Client: The target is an HPt domain-containing protein from a Planctomycetota bacterium: MNQHPAFDHQRINSLTELFGNSDAVRDLYIEFLDSCPERLAVIKQGVIDRRADLIEFAAHAIHGTSANIGVLNIEETSAAIQSVAHQHQFALVGAYVSELEEQIDGLREHIDLRAVI

The starting antibody Fv, numbered sequentially along each chain, is: VH: DVQLQESGPSLVKPSQTLSLTCSVTGDSITSDGWSWIRKFPGNRLEYMGYVDSLGNTYYNPSLKSRISITRDTSKNQYYLDLNSVTTEDTATYYCANEDLDYWGQGTLVTVSA VL: DIVLTQSPATLSVTPGNSVSLSCRASQSVSFVLHWYQQKSHESPRLLIKFVDHRDSGIPSRFSGSGSGTDFTLSINSVETEDFGMYFCQQTAQLVGTFGGGTKLEIK

Folding the sequences together gives this model.
């Protein structure tokens, strides 16, 4: 079962004020979601090849964007991936990737069902 | 190449502690993580736990109150201790590395009065 | 706690024919699904890691596929040395779990 997204509503409201409409903020979420398949593929290949540098780089990209658009569960899990990859704990990375995919799928489902965040 | 060999008693009485040793040759025990797996009569496999290269341990929740995995880097060995055994702990016990691509030959341990 | 259900429990096959073995997870295990072979009186042997990556030295007649919750091990043109037990394992949890196994036997 996919995870329900956890939002930073203060951050989302700030973005809505900055752009002047909620459609622009929703587009940021769509762009983020569209970028996730490639980043996830890099993380998975890094686990397979035991390449901590690849994992950290792709997880950092997900972490930075999720923090900026206010998706707290994805932000937390991607930060955990960076941390355990830095320690070369590849089994832990694999488990966190499974959780991250459920979180991304839950966000995609949320966005698909709603006109606004 | 990495080789693993289990050793320990083949018969243990109920309520006692089952203690097994895995001897590792061909690599340093600190360069990998190391696992214990058991196979019950009827061909069911259970992953019991492992110790990673940093010395952290991870245990199957069903065993967490009874299991301890430790290592001795000077002997290049790691150990399984399973407390308070019952006849349901009768199984073939295997040592293996963390990724399960190197396995020992297995040792049958029978728990019987 | 993720349960892996393997089917069929026993599969009888004539050498030279191809087979598919199923592993179904009670929840998504992402890409961290692995396959092992255990022949009589031997230790398990890693066949396929991460769904579809053959381990070193594994013949190309073995292949894996699937995603999420449904996974398949395929053996093209079964050989006599292939008979034995086959297990799937997930490592989406820190201490992963095994499926109940499929016995591949001569028809």
């Amino acid at each position: 079962m996919n995870q329900h997204p956890a939002f930073d509503h203060q951050r989302i409201n700030s973005l809505t004020e900055l752009f002047g409409n909620s459609d622009a903020v929703r587009d940021l979420y769509i762009e983020f979601l569209d970028s996730c398949p490639e980043r996830l593929a890099v993380i998975k290949q890094g686990v397979i090849d035991r390449r901590a540098d690849l994992i950290e780089f792709a997880a950092h990209a997900i972490h930075g964007t999720s923090a900026n658009i206010g998706v707290l569960n994805i932000e937390e899990t991607s930060a955990a991936i960076q941390s355990v990859a830095h320690q070369h704990q590849f089994a832990l990375v694999g488990a966190y990737v499974s959780e991250l995919e459920e979180q991304i799928d839950g966000l995609r489902e949320h966005i698909d069902l709603r006109a606004v965040i | 190449d990495v080789q693993l060999q289990e050793s320990g008693p083949s018969l243990v009485k109920p309520s006692q502690t089952l203690s097994l040793t895995c001897s590792v040759t061909g690599d340093s025990i600190t360069s990998d993580g190391w696992s214990w797996i058991r196979k019950f009569p009827g061909n069911r496999l259970e992953y019991m736990g492992y110790v990673d290269s940093l010395g952290n341990t991870y245990y199957n929740p069903s065993l967490k109150s009874r299991i301890s995995i430790t290592r001795d880097t000077s002997k290049n060995q790691y150990y399984l201790d399973l407390n308070s055994v019952t006849t349901e702990d009768t199984a073939t016990y295997y040592c293996a590395n963390e990724d399960l691509d190197y396995w020992g030959q297995g040792t049958l341990v029978t728990v019987s009065a | 706690d993720i349960v892996l259900t393997q089917s069929p429990a026993t599969l009888s096959v004539t050498p030279g024919n191809s087979v598919s073995l199923s592993c179904r997870a009670s929840q998504s295990v992402s890409f961290v699904l692995h396959w092992y072979q255990q022949k009589s009186h031997e230790s398990p042997r890693l066949l396929i890691k991460f769904v579809d990556h053959r381990d070193s030295g594994i013949p190309s007649r073995f292949s894996g596929s699937g995603s999420g919750t449904d996974f398949t091990l395929s053996i093209n043109s079964v050989e006599t040395e292939d008979f034995g037990m086959y297990f799937c394992q997930q490592t989406a949890q820190l201490v992963g779990t095994f499926g109940g196994g499929t016995k591949l036997e001569i028809k």

Consultant: Every effect reported here rests on a computed structure, and nothing is measured.

Client: The first candidate is light-chain H53E/A92L. H53 rests on the target's I48, while A92 grazes its A95 and S98. Is predicted binding weaker or stronger?

Consultant: Much weaker, with no reliable pose. A charge beside hydrophobic I48 or extra bulk at position 92 could be responsible.

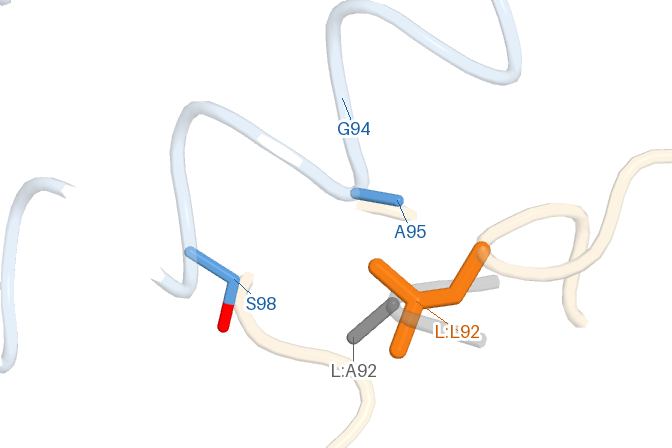
Light-chain A92L near target G94, A95 and S98, with the old side chain gray, the new one orange and target residues blue. Each close-up shows one of several predicted models, with close polar atoms joined by dashes; the text goes by what most predictions agree on, which may be fewer bonds.

Client: Next is heavy-chain D99E with light-chain F31S. D99 forms a salt bridge with target R50, and F31 packs against target K44, V47 and V97. Does this candidate retain less predicted affinity than the starting design?

Consultant: Yes, it retains less, and its placement is uncertain. Serine cannot cover that patch as a ring does, and the longer glutamate may misalign the salt bridge, but their effects cannot be separated.

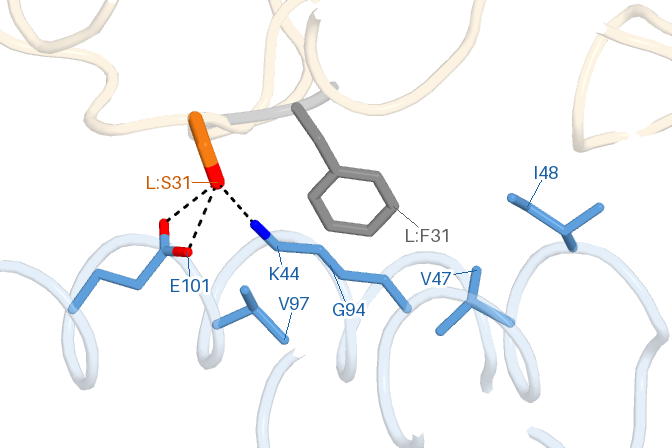
Light-chain F31S with target K44, V47 and V97.

Client: Light-chain S30 lies against target S98 and hydrogen-bonds to E101. Would S30M be expected to hurt binding?

Consultant: Yes, it's predicted to hurt badly, and no convincing complex emerges. Methionine lacks the hydroxyl and is probably too long for this spot.

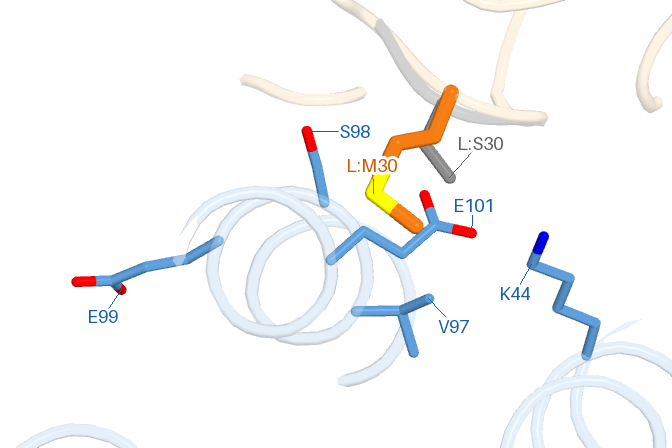
Light-chain S30M, overlaid on the earlier pose, near target S98 and E101.

Client: Light-chain V32 sits on target G94. Pick the right word for the V32Y candidate's predicted binding: stronger or weaker?

Consultant: Weaker, by a wide margin, with no trustworthy pose. Glycine lets the binder come very close to the helix, which likely leaves no room for tyrosine.

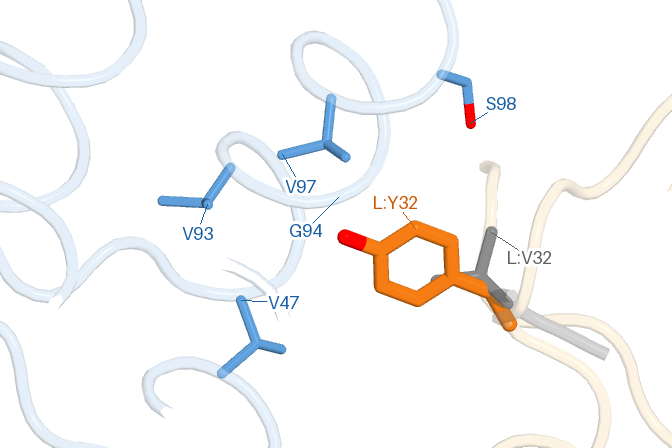
Light-chain V32Y near target G94, V97 and S98.

Client: Now light-chain V32P, at that same G94 contact, comes with heavy-chain L54G, where the leucine brushes target Q89. Does this retain, exceed or fall short of the starting design's predicted binding?

Consultant: It falls short, and the docking is unresolved. Proline may distort CDR-L1, or glycine may loosen CDR-H2.

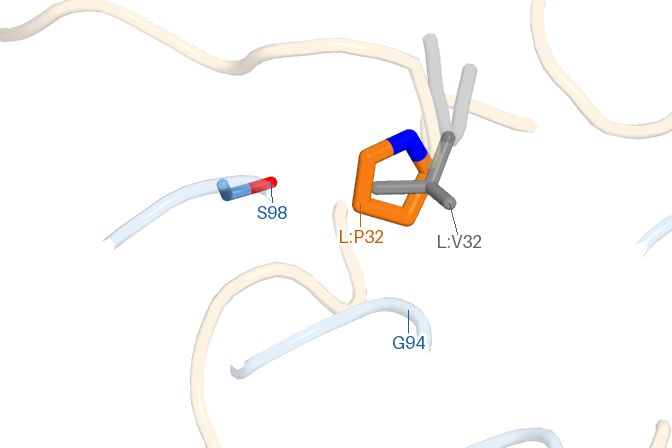
Light-chain V32P beside target G94 and S98.

Client: Light-chain A92 only grazes target A95 and S98. Does predicted binding rise after A92V?

Consultant: No, it stays about flat. Valine packs against S98, but light-chain V32 loses its contact with G94, so the two may cancel. The starting design remains the best so far.

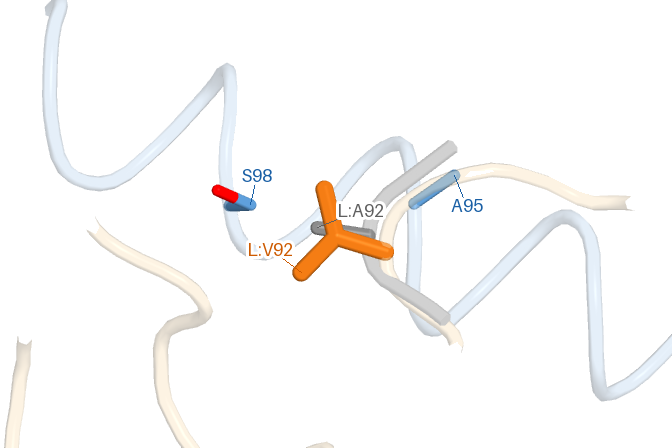
Light-chain A92V beside target A95 and S98.

Client: Take light-chain V29I/S30R. V29 skims target S98, and S30 contacts S98 and E101. Weaker or stronger in the prediction?

Consultant: Far weaker, without a dependable pose. Arginine might seem suited to acidic E101, but it probably crowds the site, as methionine may. V29I could contribute too.

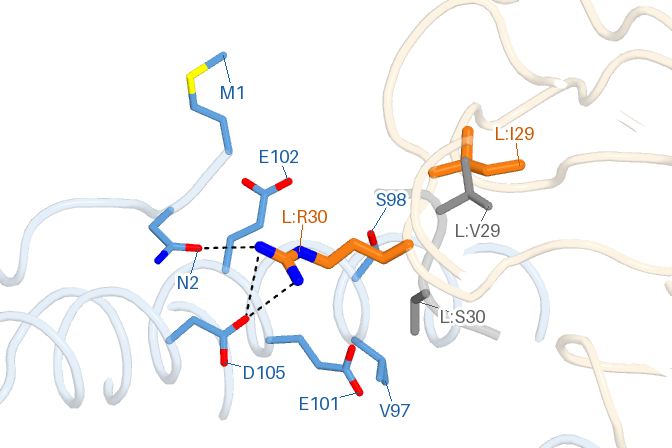
Light-chain V29I/S30R near target S98, E101, E102 and D105.

Client: Light-chain S30R/F31Y replaces that same serine and the ring lying on target K44, V47 and V97. Does it retain less predicted affinity than the best design so far?

Consultant: Yes, far less, and no pose is convincing. Position 30 is again a suspect, so this says little about tyrosine at 31.

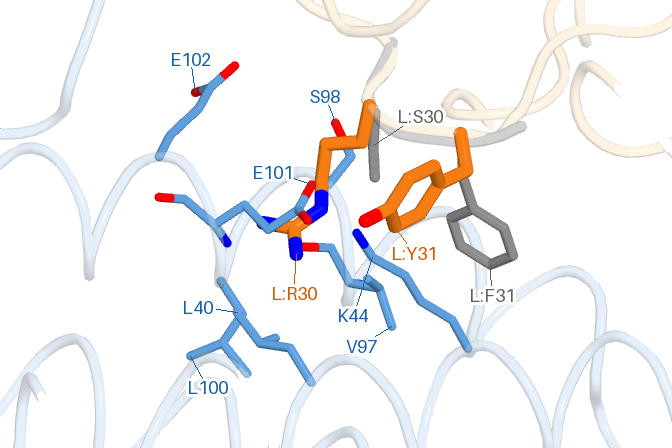
Light-chain S30R/F31Y, overlaid on the earlier pose, near target K44, V97, S98 and E101.

Client: Light-chain S28 lightly touches target S98 and E102, and light-chain L94 packs on target L92. Would S28K/L94I be expected to hurt binding?

Consultant: No, it should help, actually, and both substitutions carry forward. K28 just reaches target N2, E102 and D105, I94 keeps the L92 contact, and light-chain F31 gains one with G94. A positive charge near two acids is plausibly favorable, though neither substitution is isolated.

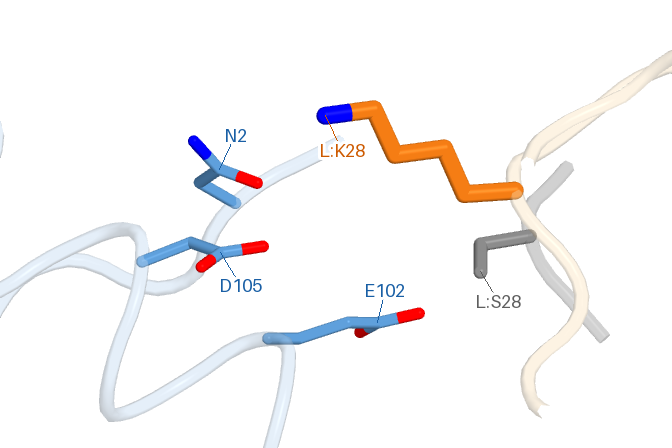
Light-chain S28K near target N2, E102 and D105.

Client: That lysine sits loosely by target N2, E102 and D105. For light-chain K28H, is the word for predicted binding stronger or weaker?

Consultant: Neither; about equal, so lysine stays. Histidine packs against S98, E101 and E102 and hydrogen-bonds to E101. However, heavy-chain S53 loses a hydrogen bond to target Q89, and heavy-chain E98 leaves target A91, perhaps offsetting the gain.

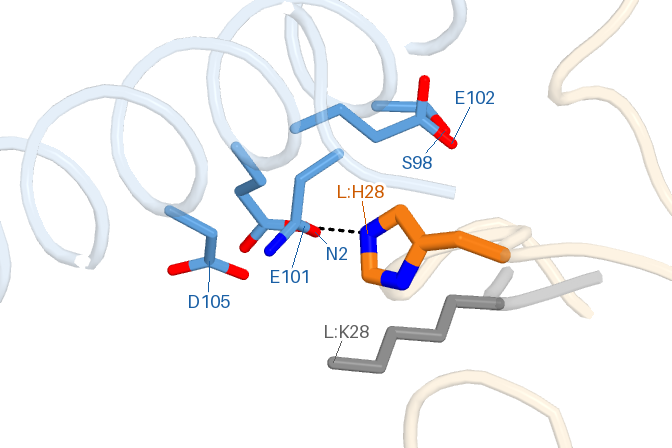
Light-chain K28H with target S98, E101, E102 and D105.

Client: Light-chain F50 covers target V47 and I48. Does F50L retain, exceed or fall short of the predicted binding of the best design so far?

Consultant: It falls far short. Leucine keeps I48 but loses V47, suggesting that the patch needs a broad ring. Contacts at target Q89 also shift: heavy-chain D52 trades packing for a hydrogen bond, and heavy-chain S53 loses its own.

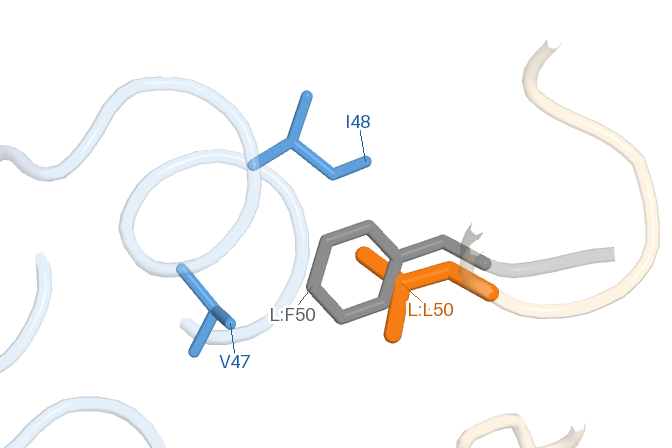
Light-chain F50L with target V47 and I48.

Client: Heavy-chain D52 packs against Q89, in a target loop. Does predicted binding rise after D52S?

Consultant: Yes, it rises, and this becomes the best design so far. Serine hardly touches Q89, so the contacts don't explain the gain. Removing a partly buried charge is one possibility.

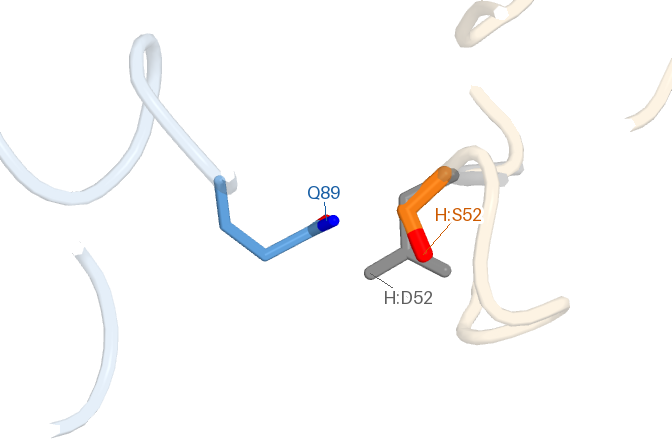
Heavy-chain D52S beside target Q89.

Client: Light-chain V32 still rests on target G94. Weaker or stronger in the prediction with V32N?

Consultant: Stronger, and it is kept. Asparagine preserves the packing and adds a hydrogen bond to the G94 backbone. It seems compact enough to fit where tyrosine does not, while offering a polar group that valine and proline lack.

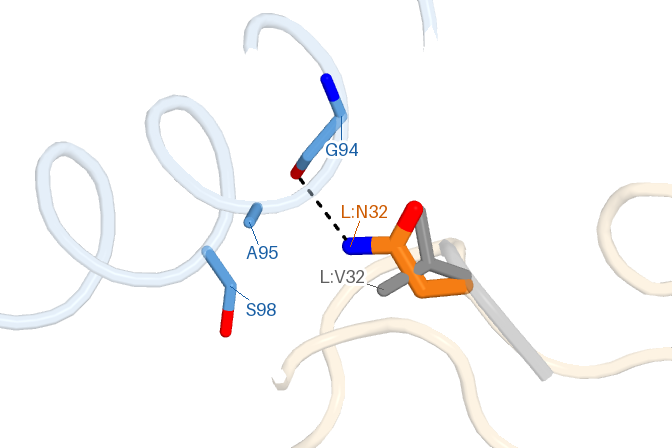
Light-chain V32N with target G94, A95 and S98.

Client: Consider heavy-chain S53T with light-chain S30K. S53 hydrogen-bonds to target Q89, and S30 contacts target S98 and E101. Does this retain less predicted affinity than the best design so far?

Consultant: Yes, much less. T53 loses the Q89 bond and only skims target Q87 and H88. K30 packs on E101 and forms a salt bridge with D105, while light-chain K28 loses its own bridge to D105 and light-chain N32 no longer packs on G94. Heavy-chain D32 gains a salt bridge to target R50, and heavy-chain E98 a hydrogen bond to the A91 backbone, evidently without compensating. A long residue at 30 may displace the loop, though S53T could share the blame.

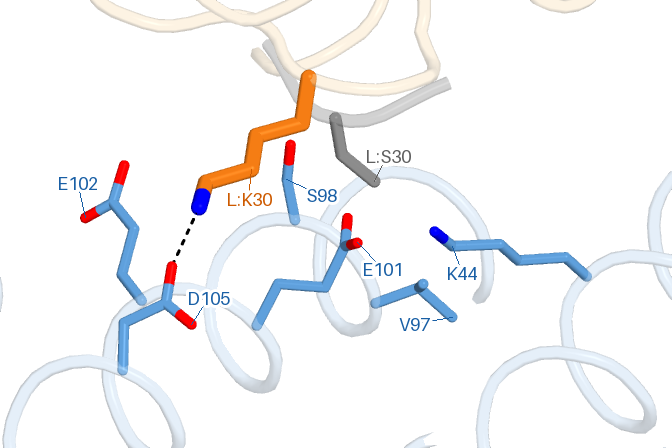
Light-chain S30K near target S98, E101 and D105.

Client: Would heavy-chain S53H, replacing the serine that bonds to target Q89, be expected to hurt binding?

Consultant: No, likely no real effect, and serine stays. Histidine hydrogen-bonds to the target's Q87 backbone and packs on H88, while heavy-chain Y58 picks up a bond to Q89. That looks like an even exchange.

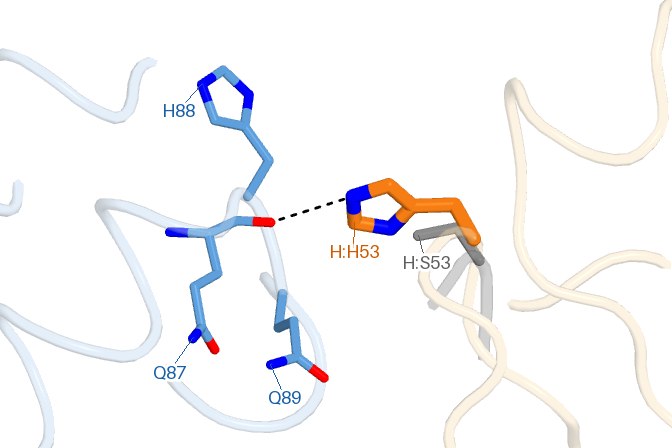
Heavy-chain S53H with target Q87, H88 and Q89.

Client: Which design is best overall?

Consultant: The one with heavy-chain D52S and light-chain S28K/V32N/L94I. It has a confidently modelled interface and is predicted to bind far better than the start: VH: DVQLQESGPSLVKPSQTLSLTCSVTGDSITSDGWSWIRKFPGNRLEYMGYVSSLGNTYYNPSLKSRISITRDTSKNQYYLDLNSVTTEDTATYYCANEDLDYWGQGTLVTVSA VL: DIVLTQSPATLSVTPGNSVSLSCRASQKVSFNLHWYQQKSHESPRLLIKFVDHRDSGIPSRFSGSGSGTDFTLSINSVETEDFGMYFCQQTAQIVGTFGGGTKLEIK

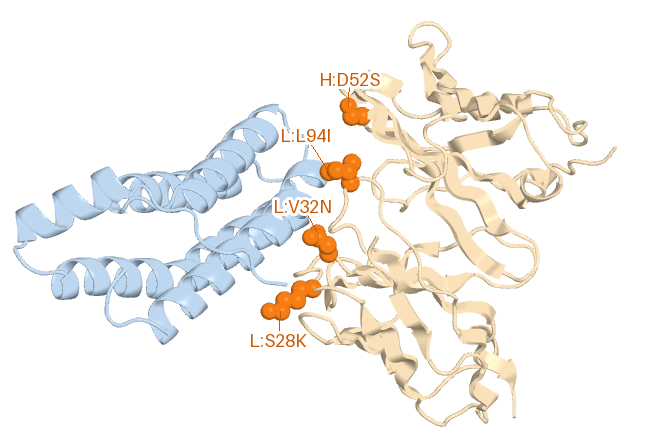
The final complex, with the target pale blue, the binder pale orange and side chains that differ from the start as orange spheres.

Client: What does this target want from a binder?

Consultant: The predictions favor aromatic cover for the target's hydrophobic patch around V47, I48 and V97, supplied by light-chain F31 and F50, with light-chain H53 alongside. Close to the target helix, they favor compact polar residues on the light chain: serine at 30 for E101 and asparagine at 32 for the G94 backbone. Lysine or histidine at light-chain 28 suits the acidic stretch from E101 to D105, and a branched hydrophobic residue at light-chain 94 meets L92.

On the heavy chain, the favored design keeps D99 paired with target R50, uses serine rather than aspartate at 52, and has a hydrogen-bonding residue at 53 facing the region around Q89. The predictions argue against long side chains at light-chain 30, even ones that complement the target's charge, a bulky ring at light-chain 32, and shrinking light-chain F50 to leucine.